A tryptophan on a surface loop of the target, a glutathione peroxidase from Aerococcaceae, marked a site that also held exposed hydrophobic residues and several lysines. The binder was a 63-residue miniprotein. All structures and effects described here were computed, and none was confirmed by experiment.

Target sequence: MSLPNFSLIDSDGRPYRLKEFNTKVLLLVNTASDCGFSKQFAELEELHQRYQTQGFSVLAFPSNEFKQESLDNHALKQTYREKFGVTFPINQLIHVNGEHTDPLFQWLKQELPGSFNSNIKWNFTKFLINRDGTPVKRYSPLVKPHKIAKDIEKLL

Starting binder: MKREIIKRLLKELLDAKTAKEQRRVFKEIRKYVKGVEDYDDIDEYELKEAKLFLRFNPEFLFQ

In silico complex, binder last:
Amino acid sequence: MSLPNFSLIDSDGRPYRLKEFNTKVLLLVNTASDCGFSKQFAELEELHQRYQTQGFSVLAFPSNEFKQESLDNHALKQTYREKFGVTFPINQLIHVNGEHTDPLFQWLKQELPGSFNSNIKWNFTKFLINRDGTPVKRYSPLVKPHKIAKDIEKLL
Amino acid sequence: MKREIIKRLLKELLDAKTAKEQRRVFKEIRKYVKGVEDYDDIDEYELKEAKLFLRFNPEFLFQ
């Protein structure tokens, strides 16, 4: 099923529609600034910089689901930029599991459920979406972003 | 047999007292997890996080 035109809210509190990213390859990532995997922000930024002019974007979805995101919505953009060098779009805090799961992540879990169940297992789970909105692949937190580069290039 | 090896390695990782031993066990575990070869030089913070991830999601190691 192709990626629905979800309504999202960026870290500045501004609403936007996901179709603004139509025709781009997307890497959607749930994130947390206090996580031990936070080094992955730099690798995600490298992917973004390397491929963005060829129709690619990383989208970050901060979440406190695993109790490692102490920032509130007001502080997300500044901290992600200053501490981790992030320039790709950052969303406001969402839930990725349970009753209040964001509609985008509910869709991602349904379309790319993983090996055992659909739940998001930890911070830095990644979802690769093709230009036409087709879901391509889900990557575990243990897969560093630079390992995804070849999969991105195949879609560009 | 592969499953029993994985169970033993996970227990060793969670029980290990030194970072050196934890890194050694993690390197053996990652042979059973596709796409994690680049953790050859896993740092202390990443190692702690990987242990937490595997502690709460041990089924991830079984295919």

The binder's third helix lay against target W122 and F37, and its flanking loops reached target L142 and the lysines. Each candidate was made from, and compared with, the reference, meaning the best design so far. Mutations always refer to the binder.

The first candidate, E49G/A50I, altered the third helix. E49 had hydrogen-bonded to target Q68, W122 and the G36 backbone, and A50 had rested on target F37. Checked in silico, the pair looked like a wash and was not kept. G49 lost those bonds, while I50 stayed on F37. New hydrogen bonds from binder Y45 to the target backbone at D34 and C35 may have compensated.

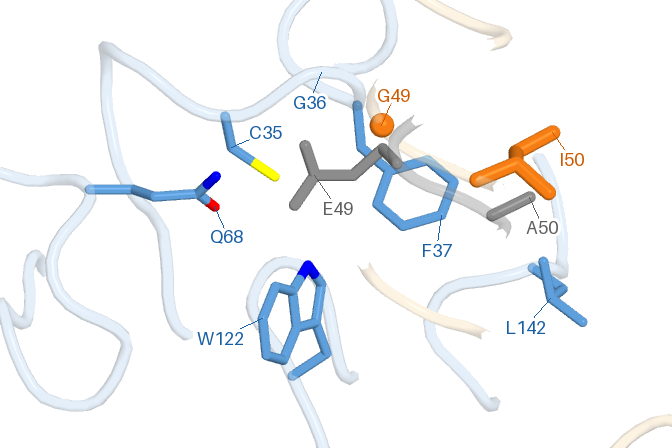
E49G/A50I near target G36, F37, Q68 and W122, with old side chains gray, new ones orange and target residues blue. These views use one predicted model apiece and draw its polar contacts as dashes; the text goes by what most predictions agree on, which may be fewer bonds.

F53W/F62L enlarged F53, which had nestled among target K121, W122, P141 and L142, and changed a tail residue with no lasting contact. The pair was predicted to impair binding severely, and the binder could not be placed reliably. An indole may have been too bulky for that niche, although F53W was not tested alone.

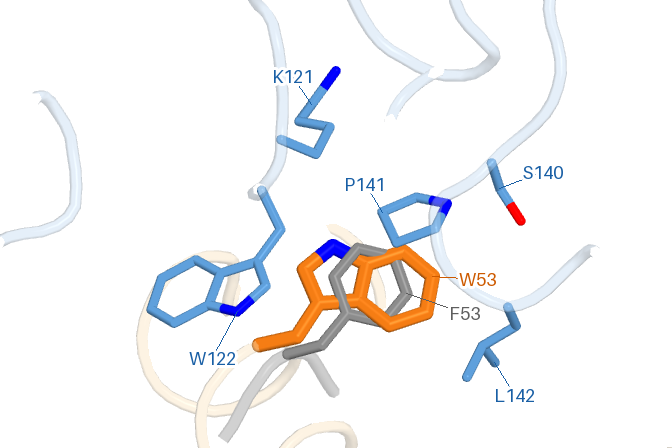
F53W among target K121, W122, P141 and L142.

E46K/F62W changed the same tail position and reversed the charge of helical E46, which had touched target K39 and formed a salt bridge with K144. With these mutations, predicted binding came out far weaker than for the reference. No dependable complex emerged, possibly because the new lysine faced like charges.

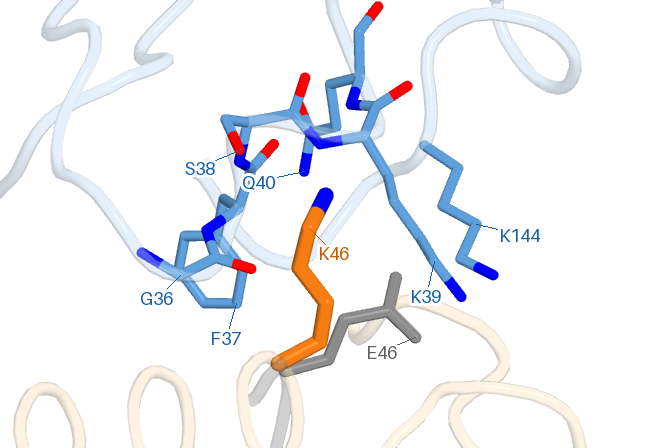
E46K laid onto the reference pose, near target K39 and K144.

V36E/N57Y affected both flanking loops, where V36 had contacted target L142 and N57 had hydrogen-bonded to the target K121 backbone. The modelled consequence was much poorer binding. E36 left L142 and only grazed target K147, while Y57 touched K121 without the hydrogen bond. Binder Y39 also lost L142, so reduced hydrophobic burial, the missing bond or both could have been responsible.

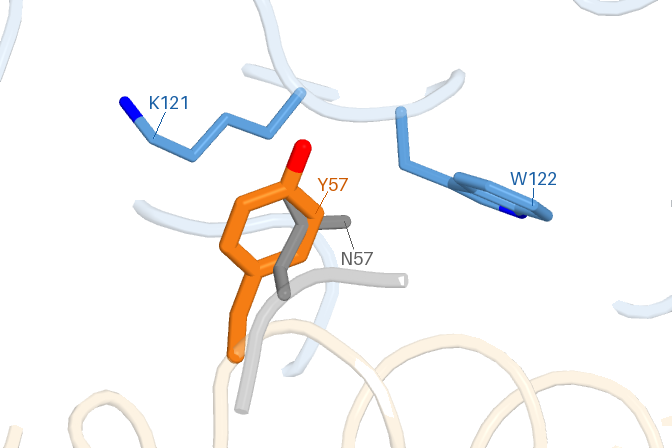
N57Y beside target K121 and W122.

G35I/Y45W replaced a loop glycine that had brushed target L142 and V143 and a helical tyrosine that had skimmed target G36. Given these mutations, the binder was expected to bind better, and it became the reference. I35 packed against L142 and V143, and W45 covered target D34, C35 and G36. Larger nonpolar surfaces plausibly firmed up two marginal contacts, though their contributions could not be separated.

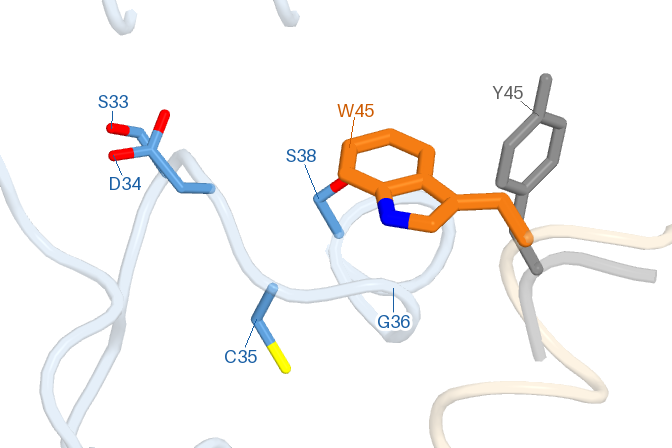
Y45W alongside target D34, C35 and G36.

Y39A/E46Y removed a loop tyrosine that had lain on target L142 and K144 and hydrogen-bonded to the L142 backbone, along with a glutamate now paired with target K39. Thus modified, the binder fell sharply in predicted affinity. Its placement was uncertain, and losing either the ring's contacts or the charge pair might explain the drop.

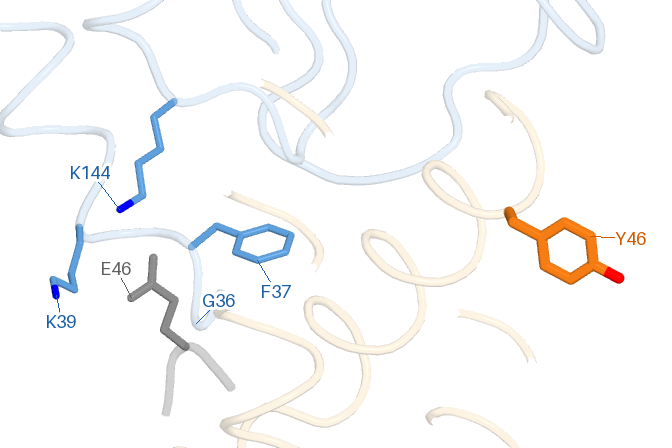
E46Y laid onto the reference pose, near target F37, K39 and K144.

E49D/E59P shortened the glutamate bonded to target G36, Q68 and W122 and put proline in a loop position that had touched target F116. In silico, this looked like a large downgrade, with no trustworthy bound arrangement. Aspartate may have held a charge in the interface short of its partners, a cost glycine would avoid, or proline may have distorted the loop.

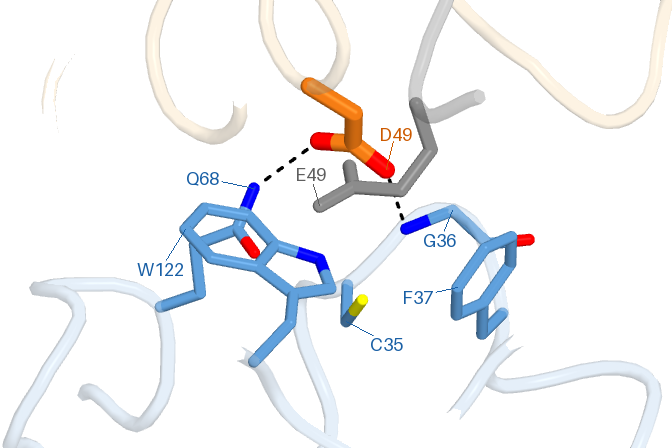
E49D near target G36, Q68 and W122.

Y39E/E59K placed an acid where the tyrosine had met target L142 and K144, and reversed the charge beside target F116. Binding was expected to suffer greatly. The new contacts could not be established, but glutamate, like alanine, lacked the ring that had covered L142, and K59 may have been repelled by target K121.

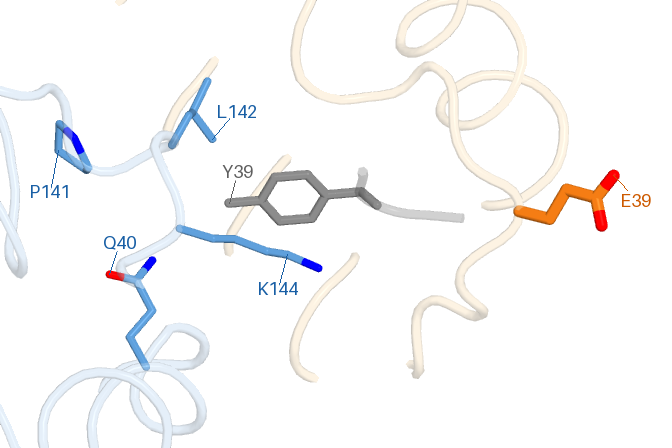
Y39E laid onto the reference pose, near target L142 and K144.

D43P/E49D removed a loop salt bridge to target K39 and again shortened the side chain reaching target Q68 and W122. Computed binding came out far below that of the reference, without a credible pose. A second loss involving E49D cast suspicion on aspartate, but a proline had accompanied it both times.

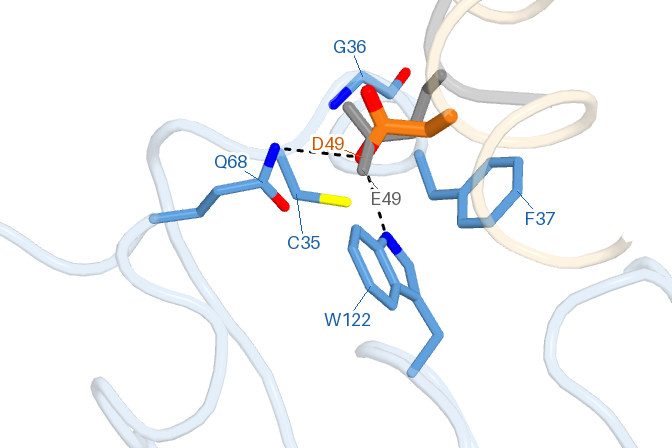
E49D with target C35, G36, F37, Q68 and W122.

E37R/Q63L changed a loop glutamate paired with target K147 and the terminal glutamine, which had grazed target S115 and F116. The predicted consequence was that binding held, and the reference stood. R37 found no stable partner, whereas L63 settled on F116. Either the salt bridge mattered little or the new packing offset its loss.

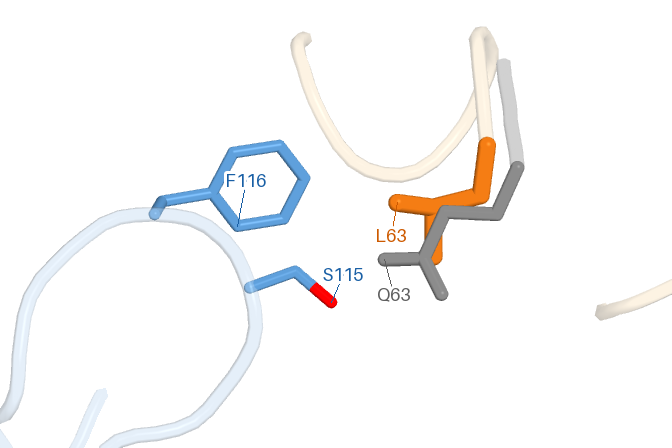
Q63L beside target S115 and F116.

D43F/E59Y put aromatic rings in place of the acids that had contacted target K39 and F116, respectively. With them, the binder was predicted to bind far worse. No reliable complex was obtained. Removing negative charge opposite a lysine-rich surface was a plausible cause.

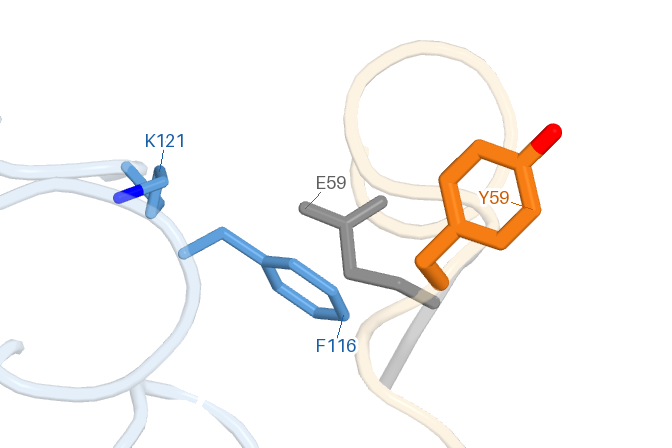
E59Y near target F116 and K121.

D41N/Q63E neutralized a loop aspartate with no consistent partner and added an acid at the terminus, near target S115 and F116. Through this modification, predicted affinity held steady, and the reference was retained. N41 brushed target K39 and E63 hydrogen-bonded to S115, peripheral contacts that perhaps gained little over interactions with water.

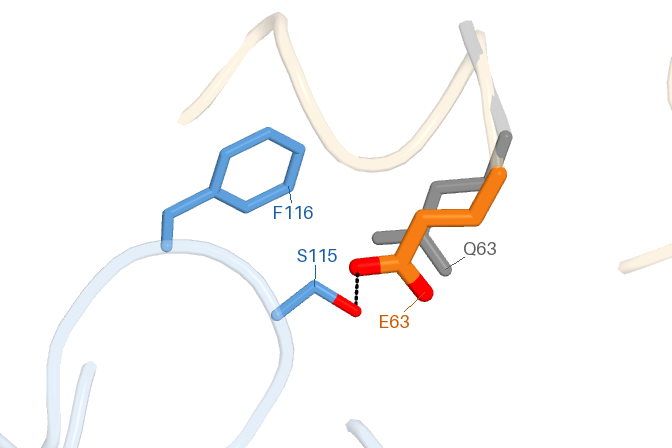
Q63E beside target S115 and F116.

I35T/Q63M made the isoleucine on target L142 and V143 smaller and more polar, and again varied the loosely engaged terminus. On computation, it appeared a substantial downgrade. T35 barely reached L142, while M63 lay on target F116. Since other terminal mutations had been tolerated, lost packing at position 35 was the likelier, though unproven, cause.

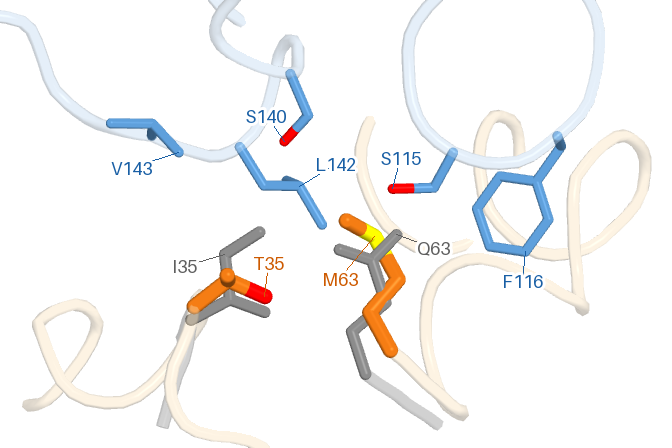
I35T/Q63M with target F116, L142 and V143.

A50I/F60E enlarged the alanine on target F37 and replaced a loop phenylalanine that had leaned on target K121 and S140. The pair was predicted to improve binding and was carried forward as the reference. I50 spanned target F37 and L142. E60 formed a salt bridge with K121 and a hydrogen bond with S140, and binder E59 regained a salt bridge to K121. Fuller packing and better charge matching may both have helped.

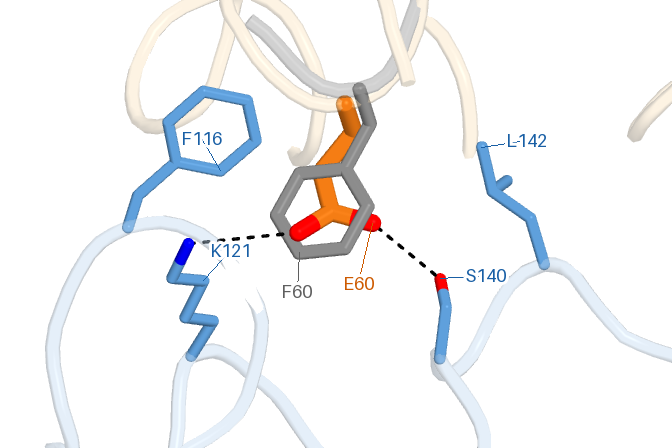
F60E near target K121 and S140.

V36L/E49G enlarged the valine on target L142 and removed the side chain bonded to target G36, Q68 and W122. Predicted binding came out weaker than for the reference. L36 kept its contact, but G49 made none of those bonds, and the links from binder E59 to target K121 and from binder E60 to target S140 disappeared. These polar losses may have been responsible, though the neutral first candidate suggested that glycine's cost depended on context.

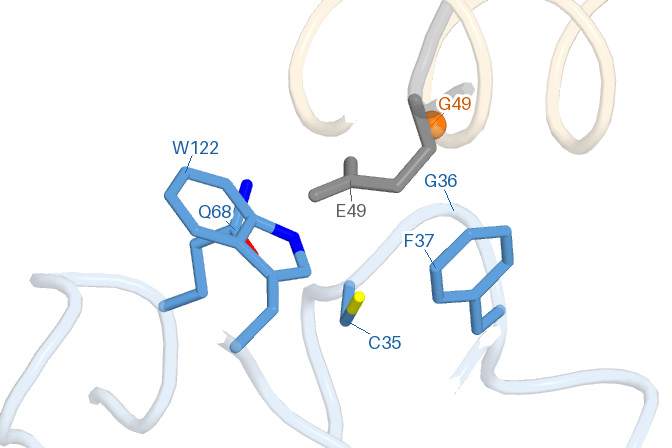
E49G near target G36, Q68 and W122.

D43M/E60L substituted hydrophobic residues for the acids paired with target K39 and K121. The computed consequence was much worse binding, with no well-defined pose. Neither side chain could form a salt bridge. Phenylalanine had previously served at position 60, whereas every candidate lacking D43 had fared badly, which hinted at that aspartate without isolating it.

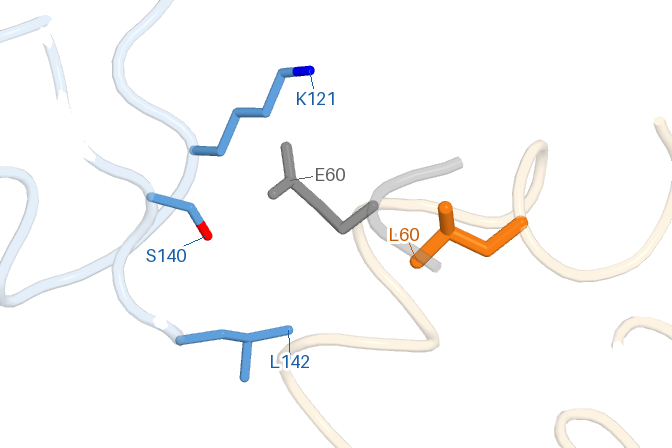
E60L laid onto the reference pose, near target K121 and S140.

A19I/F56E changed a second-helix alanine with no persistent target contact and a third-helix phenylalanine resting on target W122. Given both, the binder was expected to bind no differently, and they were not kept. I19 remained unengaged and E56 still lay against W122, suggesting that this contact did not require a ring.

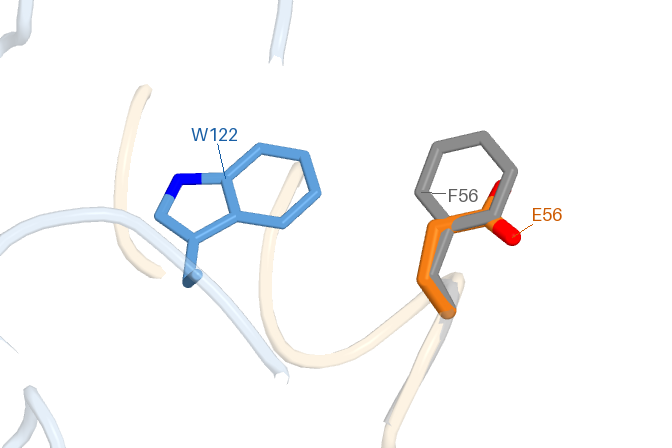
F56E beside target W122.

The best design overall was G35I/Y45W/A50I/F60E, which was predicted to bind far better than the starting binder, through a confidently modelled interface.

Final binder: MKREIIKRLLKELLDAKTAKEQRRVFKEIRKYVKIVEDYDDIDEWELKEIKLFLRFNPEELFQ

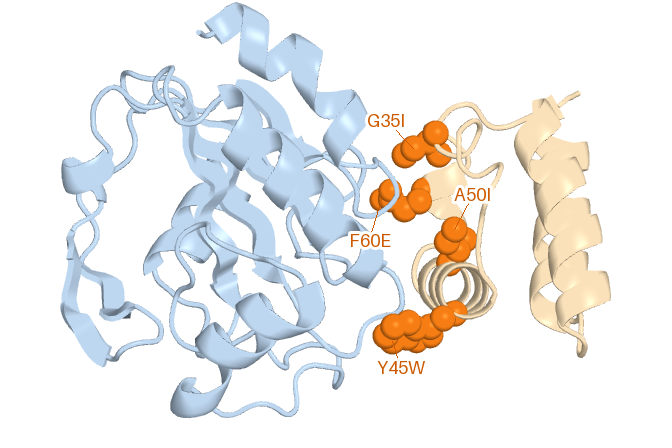
The final complex, with the target pale blue, the binder pale orange and side chains differing from the start as orange spheres.

The predictions favored a binder that covered the target's hydrophobic residues and met its lysines with acids, although paired mutations left most individual assignments inferential. The preferred packing came from binder I35, V36 and Y39 around target L142, binder I50 and F53 across target F37 and L142, and binder W45 over target D34 to G36. Binder F53 also met target W122, where a full-length glutamate at binder position 49 supplied hydrogen bonds. Binder D43 and E46 paired with target K39, while binder E59 and E60 paired with target K121, whose backbone was held by binder N57.

Binder positions 19, 37, 41, 56 and 63 appeared tolerant. The predictions disfavored candidates with polar residues at 35 or 36, no ring at 39, aspartate at 49, bulkier residues at 53 or 57, or loss of the acids at 43, 46 and 59.